The target is the eukaryotic Sm protein F.

Target sequence: MAQLPLNPKPFLNGLTGKPVMIKLKWGMEYKGYLVSVDGYMNMQLANSEEFIDGTFTGNLGEILIRCNNVLYIRGVEDEDDGEDASMNT

Starting nanobody, numbered sequentially rather than by an antibody scheme: QVQLVESGGGLVQAGDSLRLSCAASGRNVSNMAMGWFRQAPGKERERVASITIAGGRTDYADSVKGRFTISRDNAKRTLYLQMNTLKPEDTAVYYCAAMDEDFTDYWGQGTQVTVSS

Folding the sequences together gives this model.
Amino acid sequence: MAQLPLNPKPFLNGLTGKPVMIKLKWGMEYKGYLVSVDGYMNMQLANSEEFIDGTFTGNLGEILIRCNNVLYIRGVEDEDDGEDASMNT
Amino acid sequence: QVQLVESGGGLVQAGDSLRLSCAASGRNVSNMAMGWFRQAPGKERERVASITIAGGRTDYADSVKGRFTISRDNAKRTLYLQMNTLKPEDTAVYYCAAMDEDFTDYWGQGTQVTVSS
């Protein structure tokens, strides 16, 4: 039980309503909107897409990812037209 | 409700081949993601190979690419792992696993593979 913080809930709450990328211990990644996080840290994604080694492999729509399968989760920027984060210059 | 039973493990010499089988029972197993994981003594369980939910595509850990092949036979409800060119570092307990469309996972009891030099 030393891999992740025992209470990552504040971090996940900050990502709710935003696009995220979730990597599973199974190897695939899922990109989608983080709709909700339940009391068991399960995460509901909307408009989800599956990726293997960065390659799109399919759409799954709405999914519920169980916390025990998660290797990591990160936010993704909702970018328009590849315009990127050179904002402060 | 899903039951997974591995077989085919054993003691082999480096360079040998071995085929693991996983008998799956339960509703709708053919629509699940399936995979093989392994755990060597004192190490964390790691992914070896998987077949994905969305596209039926296979994925392999870098350490086994080109040597191991995952396959499934839906008529027999059996998952296979063909392991060629085995190395001592492949020694581990190998687990069959399945994950349904609700992302609930199921695990077998494991089968020991030991590769001697």

All structures and effects described here are model predictions, untested by experiment.

## Ala54Ser and Arg57Lys

In the binder's CDR2, Ala54 had no steady contact, while Arg57 rested against target Ile52 and Thr57. This variant was predicted to bind about as well as the start, which remained the running best. Ser54 hydrogen-bonded to target Glu50, but Lys57 kept only the Thr57 contact, so gain and loss may have cancelled.

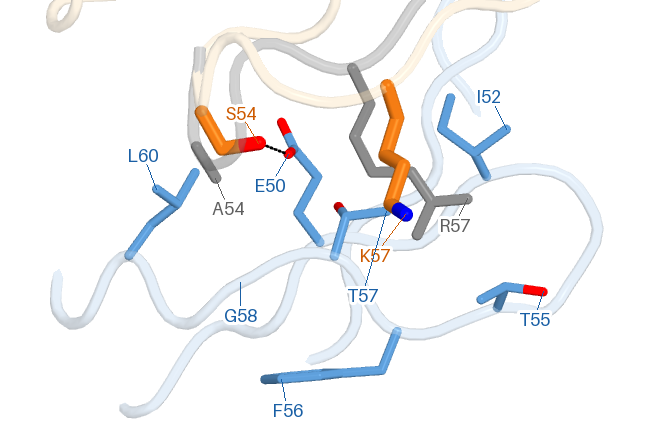
Ala54Ser and Arg57Lys near target Glu50, Ile52 and Thr57, with old side chains gray, new ones orange and target residues blue. Dashes in these pictures mark polar contacts in a single prediction; some don't hold up in repeat predictions, and the text doesn't count them.

## Arg57Val and Met99Leu

Arg57Val was paired with a CDR3 swap at Met99, which touched target Leu24 and Trp26. The pair was predicted to enhance affinity and became the running best. Val57 kept only target Thr57 and Leu99 only Trp26, but binder Thr52 gained contacts with target Met28 and Glu50, including a hydrogen bond to the latter. Shorter side chains may have let CDR2 settle closer.

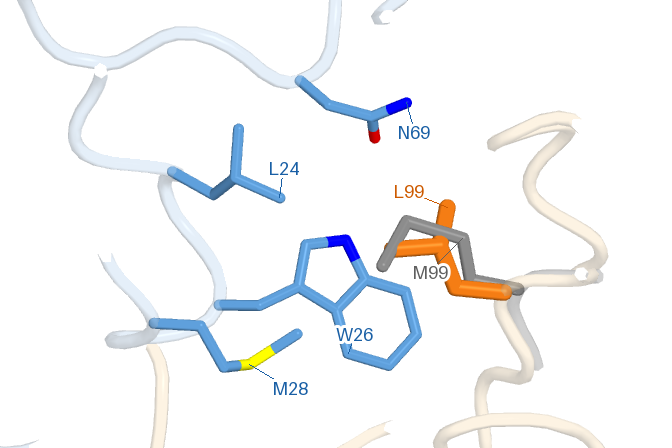
Met99Leu beside target Leu24 and Trp26.

## Ile53Arg

Binder Ile53 lay against target Leu60, its backbone hydrogen-bonded to target Glu50. The swap was binding-neutral in the model and was not kept. Arg53 only grazed those residues, and binder Thr52 lost its Met28 and Glu50 contacts. New contacts elsewhere, including a backbone hydrogen bond from binder Phe103 to target Arg66, possibly compensated.

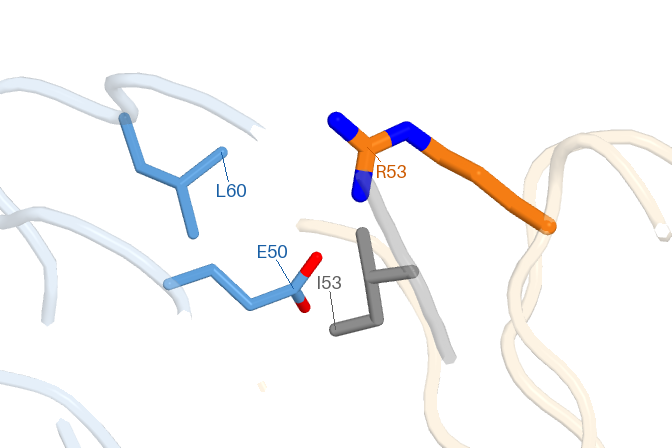
Ile53Arg near target Glu50 and Leu60, with the old binder overlaid on the new pose.

## Thr104Asn and Asp105Ala

In CDR3, Thr104 brushed target Arg66, and Asp105 hydrogen-bonded to target Asn68. The variant was predicted to bind worse and was dropped. It could not be placed reliably on the target. Alanine's side chain cannot hydrogen-bond, so losing the Asn68 link was a plausible cause.

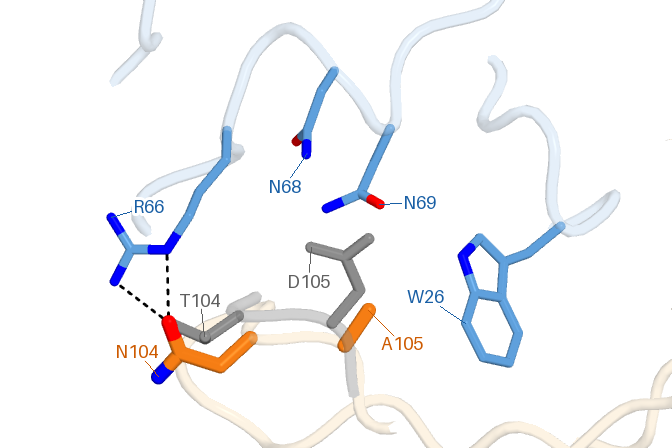
Thr104Asn and Asp105Ala near target Arg66 and Asn68.

## Phe103Ile and Asp105Met

Binder Phe103 nestled among target Leu24, Tyr30, Leu60, Ile63, Leu64 and Ile65, with a backbone hydrogen bond to Asn69, while Asp105 held target Asn68. Computed affinity fell sharply, and the swaps were discarded. No dependable pose emerged. Isoleucine probably could not cover this hydrophobic patch as a ring did, though methionine also removed a polar contact.

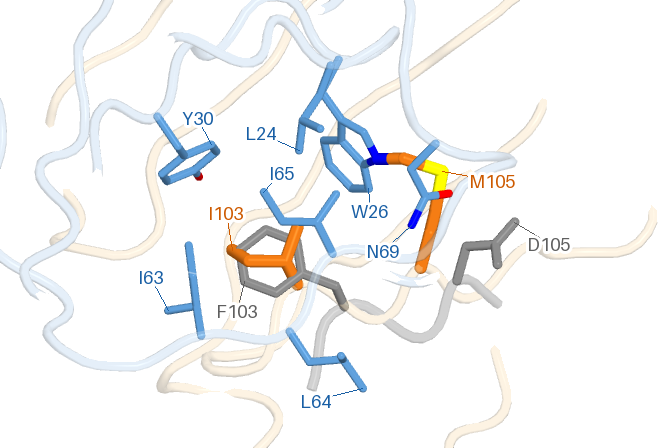
Phe103Ile and Asp105Met near target Tyr30, Ile63, Ile65 and Asn69.

## Thr104Asn and Asp105Glu

These swaps revisited the binder residues facing target Arg66 and Asn68. They were predicted to neither help nor hinder binding, and the running best stood. Asn104 hydrogen-bonded to Arg66, while Glu105 hydrogen-bonded to target Trp26 and touched Asn69. Differing from the alanine variant only at 105, this one suggested that a carboxylate mattered there.

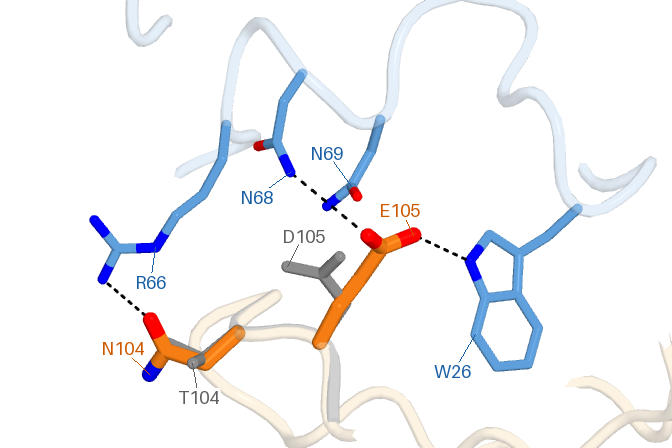
Thr104Asn and Asp105Glu near target Trp26, Arg66 and Asn69.

## Ser50Asp, Ile53Val and Ala54Thr

Binder Ser50 hydrogen-bonded to the backbone of target Trp26. In the running best, Ile53 and Ala54 both held target Glu50 through their backbones and touched Leu60, with Ala54 also against Gly58. The variant was predicted to bind far worse and was dropped. Its placement was uncertain. Aspartate may have buried a charge, or threonine crowded the target, but the swaps could not be separated.

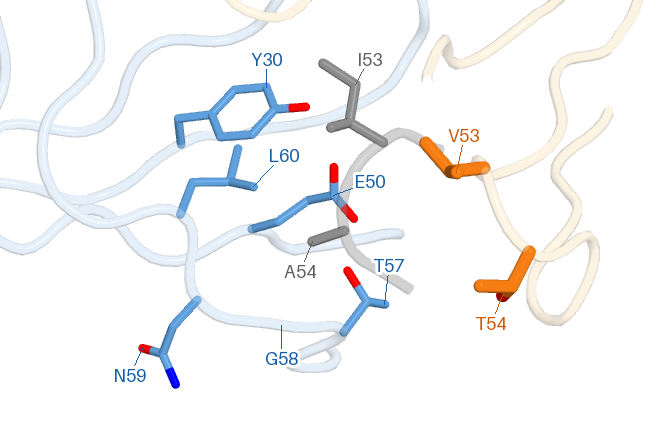
Ile53Val and Ala54Thr near target Glu50, Gly58 and Leu60, with the variant overlaid on the earlier design's pose.

## Asp102Glu and Phe103Gln

Binder Asp102 only skimmed target Leu64 and Arg66, whereas Phe103 filled the hydrophobic patch. The predicted effect was strongly affinity-reducing, and neither swap was kept. The model found no convincing complex. Since Asp102Glu was conservative, putting a polar amide among nonpolar side chains was the likelier cause.

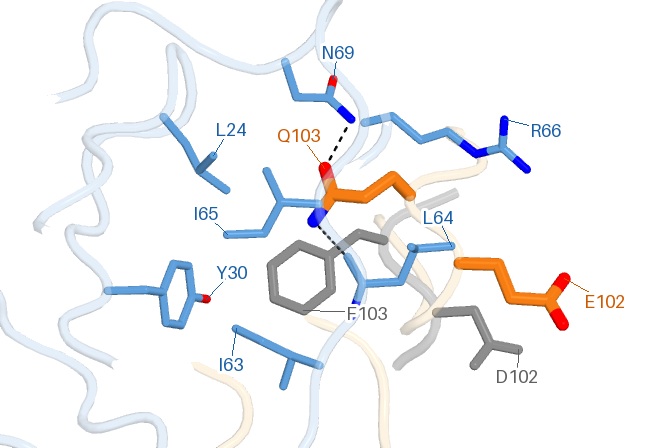
Asp102Glu and Phe103Gln near target Tyr30, Ile63, Ile65 and Arg66.

## Thr52Gln and Asp59Phe

Binder Thr52 touched target Met28 and Ile52 and hydrogen-bonded to Glu50. Binder Asp59 touched target Ile52, close to the like-charged target Asp53. The pair hindered predicted binding and was set aside. Phe59 reached target Gly27, Ile52 and Asp53, but Gln52 kept only Ile52, and binder Ile53 lost its bond to Glu50. The larger side chains probably displaced CDR2, outweighing any relief of repulsion.

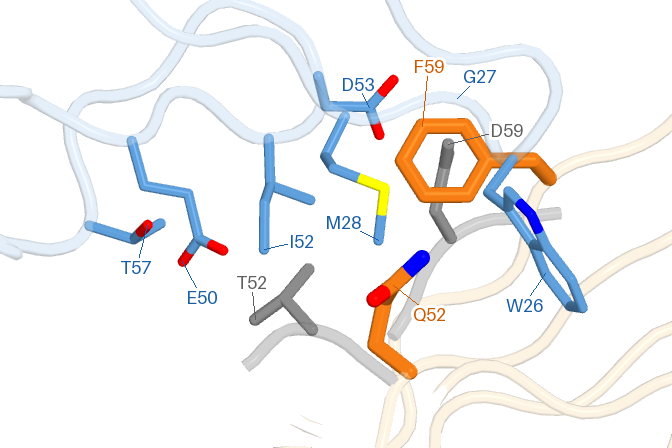
Thr52Gln and Asp59Phe near target Gly27, Glu50, Ile52 and Asp53.

## Thr58Ala, Glu101Ile and Asp102Phe

Binder Thr58 and Glu101 had no steady contacts, and Asp102 merely grazed target Leu64 and Arg66. This variant was predicted to bind better and became the running best. The new side chains made no additional contacts, although binder Ala33 now touched target Trp26. The contacts explained little, but shedding two negative charges may have suited this acidic target.

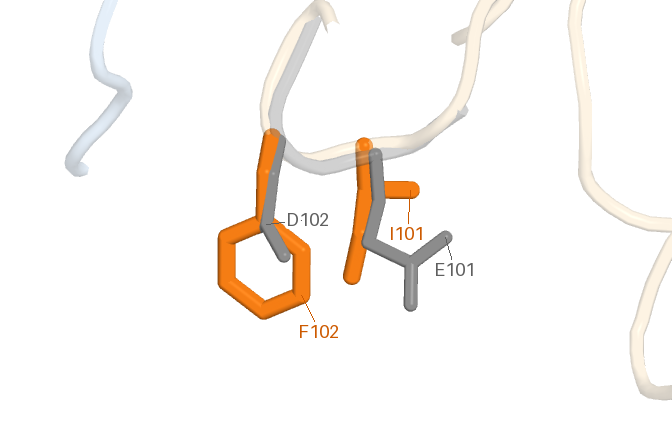
Glu101Ile and Asp102Phe, with no target residue near enough to draw.

## Ile53Arg and Leu99Met

Binder Ile53 held target Glu50 and Leu60, and Leu99 rested on target Trp26. The pair was predicted to reduce affinity and was not kept. Met99 regained target Leu24, but Arg53 made no steady contact, and binder Thr52 lost its hydrogen bond to Glu50. Ile53Arg alone had been neutral in an earlier design, hinting that leucine was preferable at 99.

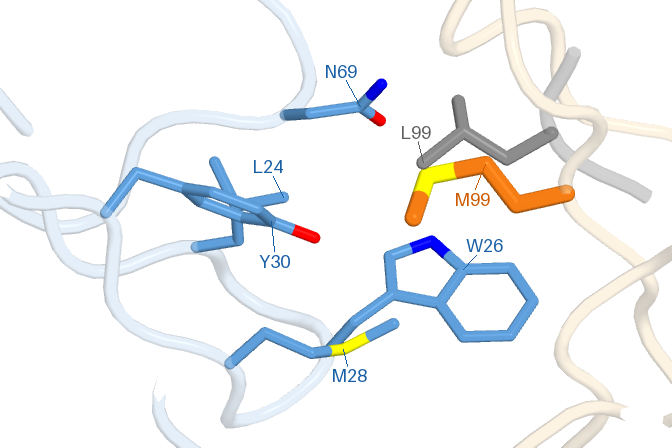
Leu99Met beside target Leu24 and Trp26.

## Ala33Ile and Ile53Arg

Ala33, in CDR1, touched target Trp26, while Ile53 again lay by target Glu50 and Leu60. These swaps hindered binding in the model and were dropped. Ile33 met target Met28 instead, and Arg53 formed a salt bridge with Glu50, but binder Thr52 lost both those partners. The new contacts apparently displaced better ones.

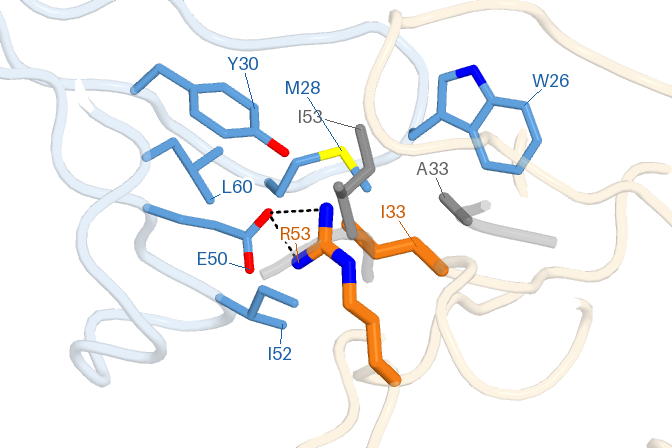
Ala33Ile and Ile53Arg near target Trp26, Met28, Glu50 and Leu60.

## Thr52Ser and Thr104Asn

Binder Thr52 touched target Met28, Glu50 and Ile52, and Thr104 by now hydrogen-bonded to target Arg66. The variant was predicted to bind better and became the running best. Ser52 preserved the hydrogen bond to Glu50, Asn104 preserved that to Arg66, and binder Val57 gained target Ile52. Removing a methyl group at 52 may have eased CDR2's fit, though neither swap was tried alone.

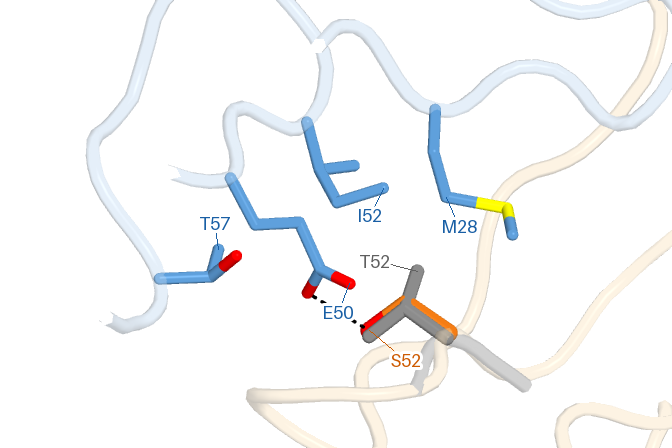
Thr52Ser among target Met28, Glu50 and Ile52.

## Ile53Arg and Phe103Leu

Binder Ile53 held target Glu50 and Leu60, while Phe103 spanned the hydrophobic patch and bonded to target Asn69. Predicted affinity dropped steeply, leaving the running best unchanged. Leu103 retained only target Tyr30, Ile63 and Ile65. Arg53 paired with Glu50, but binder Ser52 and Ala54 lost their hydrogen bonds to it. Both regions had probably weakened.

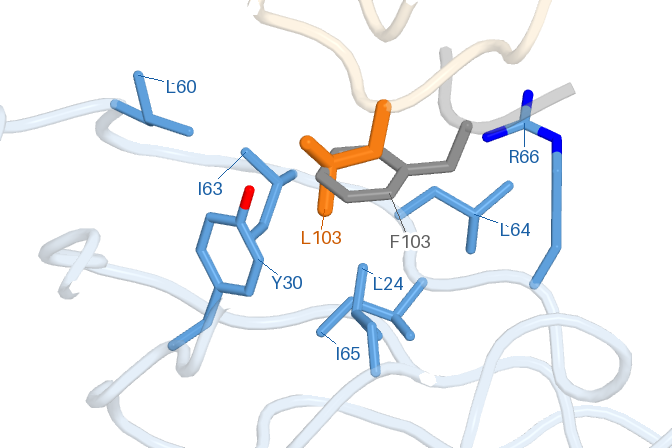
Phe103Leu near target Leu24, Tyr30, Ile63 and Ile65.

## Ala33Ile

Binder Ala33 now only brushed target Trp26 and Met28. On its own, this swap was predicted to hinder binding severely and was discarded. No reliable pose remained. A lightly touching residue need not have room to grow, and isoleucine was probably too bulky here.

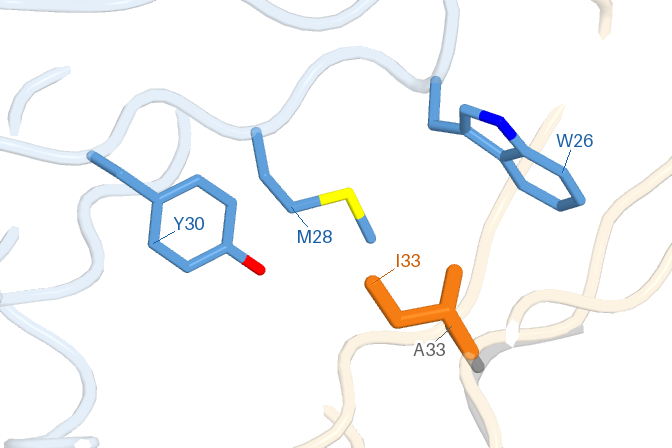
Ala33Ile beside target Trp26, Met28 and Tyr30.

## Ile53Arg and Leu99Met with Ser52

This pair was retried on the newer running best, where Ile53 still held target Glu50 and Leu60, and Leu99 touched target Trp26. The variant was predicted to bind far worse and was dropped. Met99 added target Leu24, and Arg53 formed a salt bridge with Glu50, again as binder Ser52 and Ala54 lost their bonds to it. One ion pair seemed a poor substitute for that network.

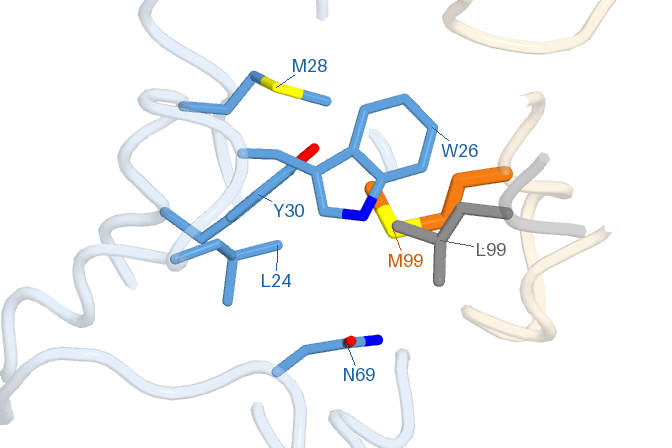
Leu99Met near target Leu24, Trp26 and Met28.

## Asp59Asn

Binder Asp59 lay against target Ile52. The swap was predicted to enhance affinity and became the running best. Asn59 hydrogen-bonded to the backbone of target Trp26 and touched Gly27. The amide probably helped by offering a hydrogen-bond donor of similar size while removing a negative charge near target Asp53.

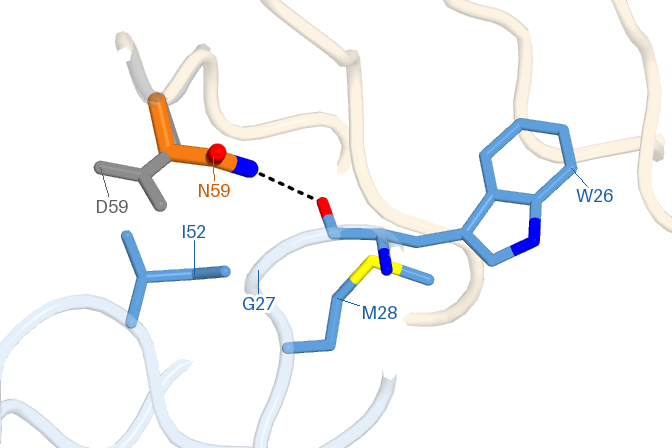
Asp59Asn near target Trp26, Gly27 and Ile52.

## What the predictions favor

The Asp59Asn variant was the best overall, with a confidently modelled interface and far better predicted binding than the start. It carried Thr52Ser, Arg57Val, Thr58Ala, Asp59Asn, Met99Leu, Glu101Ile, Asp102Phe and Thr104Asn.

Final sequence: QVQLVESGGGLVQAGDSLRLSCAASGRNVSNMAMGWFRQAPGKERERVASISIAGGVANYADSVKGRFTISRDNAKRTLYLQMNTLKPEDTAVYYCAALDIFFNDYWGQGTQVTVSS

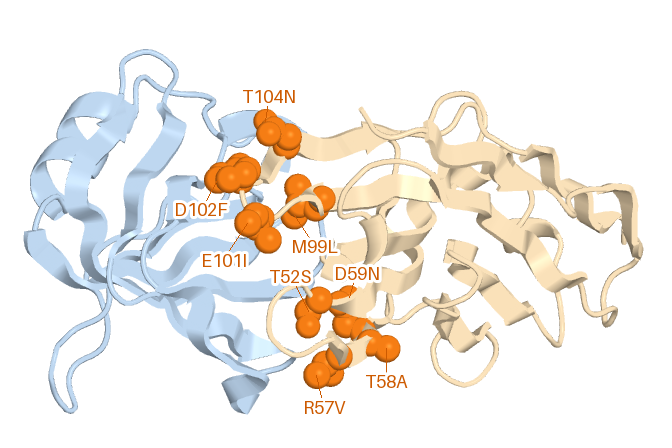
The final complex, with the target pale blue, the binder pale orange and side chains differing from the start as orange spheres.

The predictions favored enclosing target Trp26 with binder Phe37, Arg47, Ala97 and Leu99, while Ser50 and a neutral amide at 59 bonded to its backbone. Target Glu50 was best held by a small hydroxyl at binder 52 and the backbone of binder 53 to 55, with Ile53 and Ala54 against target Leu60 and a compact Val57 against target Ile52 and Thr57.

The target's hydrophobic patch around Tyr30, Ile63 and Ile65 appeared to need an aromatic ring at binder 103, as every variant lacking it fared far worse, though each carried another swap. Beside it, the models favored a polar residue at 104 for target Arg66 and a carboxylate at 105 near target Asn68.

The predictions argued against bulk at binder 33 or 52, nonpolar side chains at 105 and surplus negative charge. Arginine at 53 never brought a predicted gain, even when it formed a salt bridge.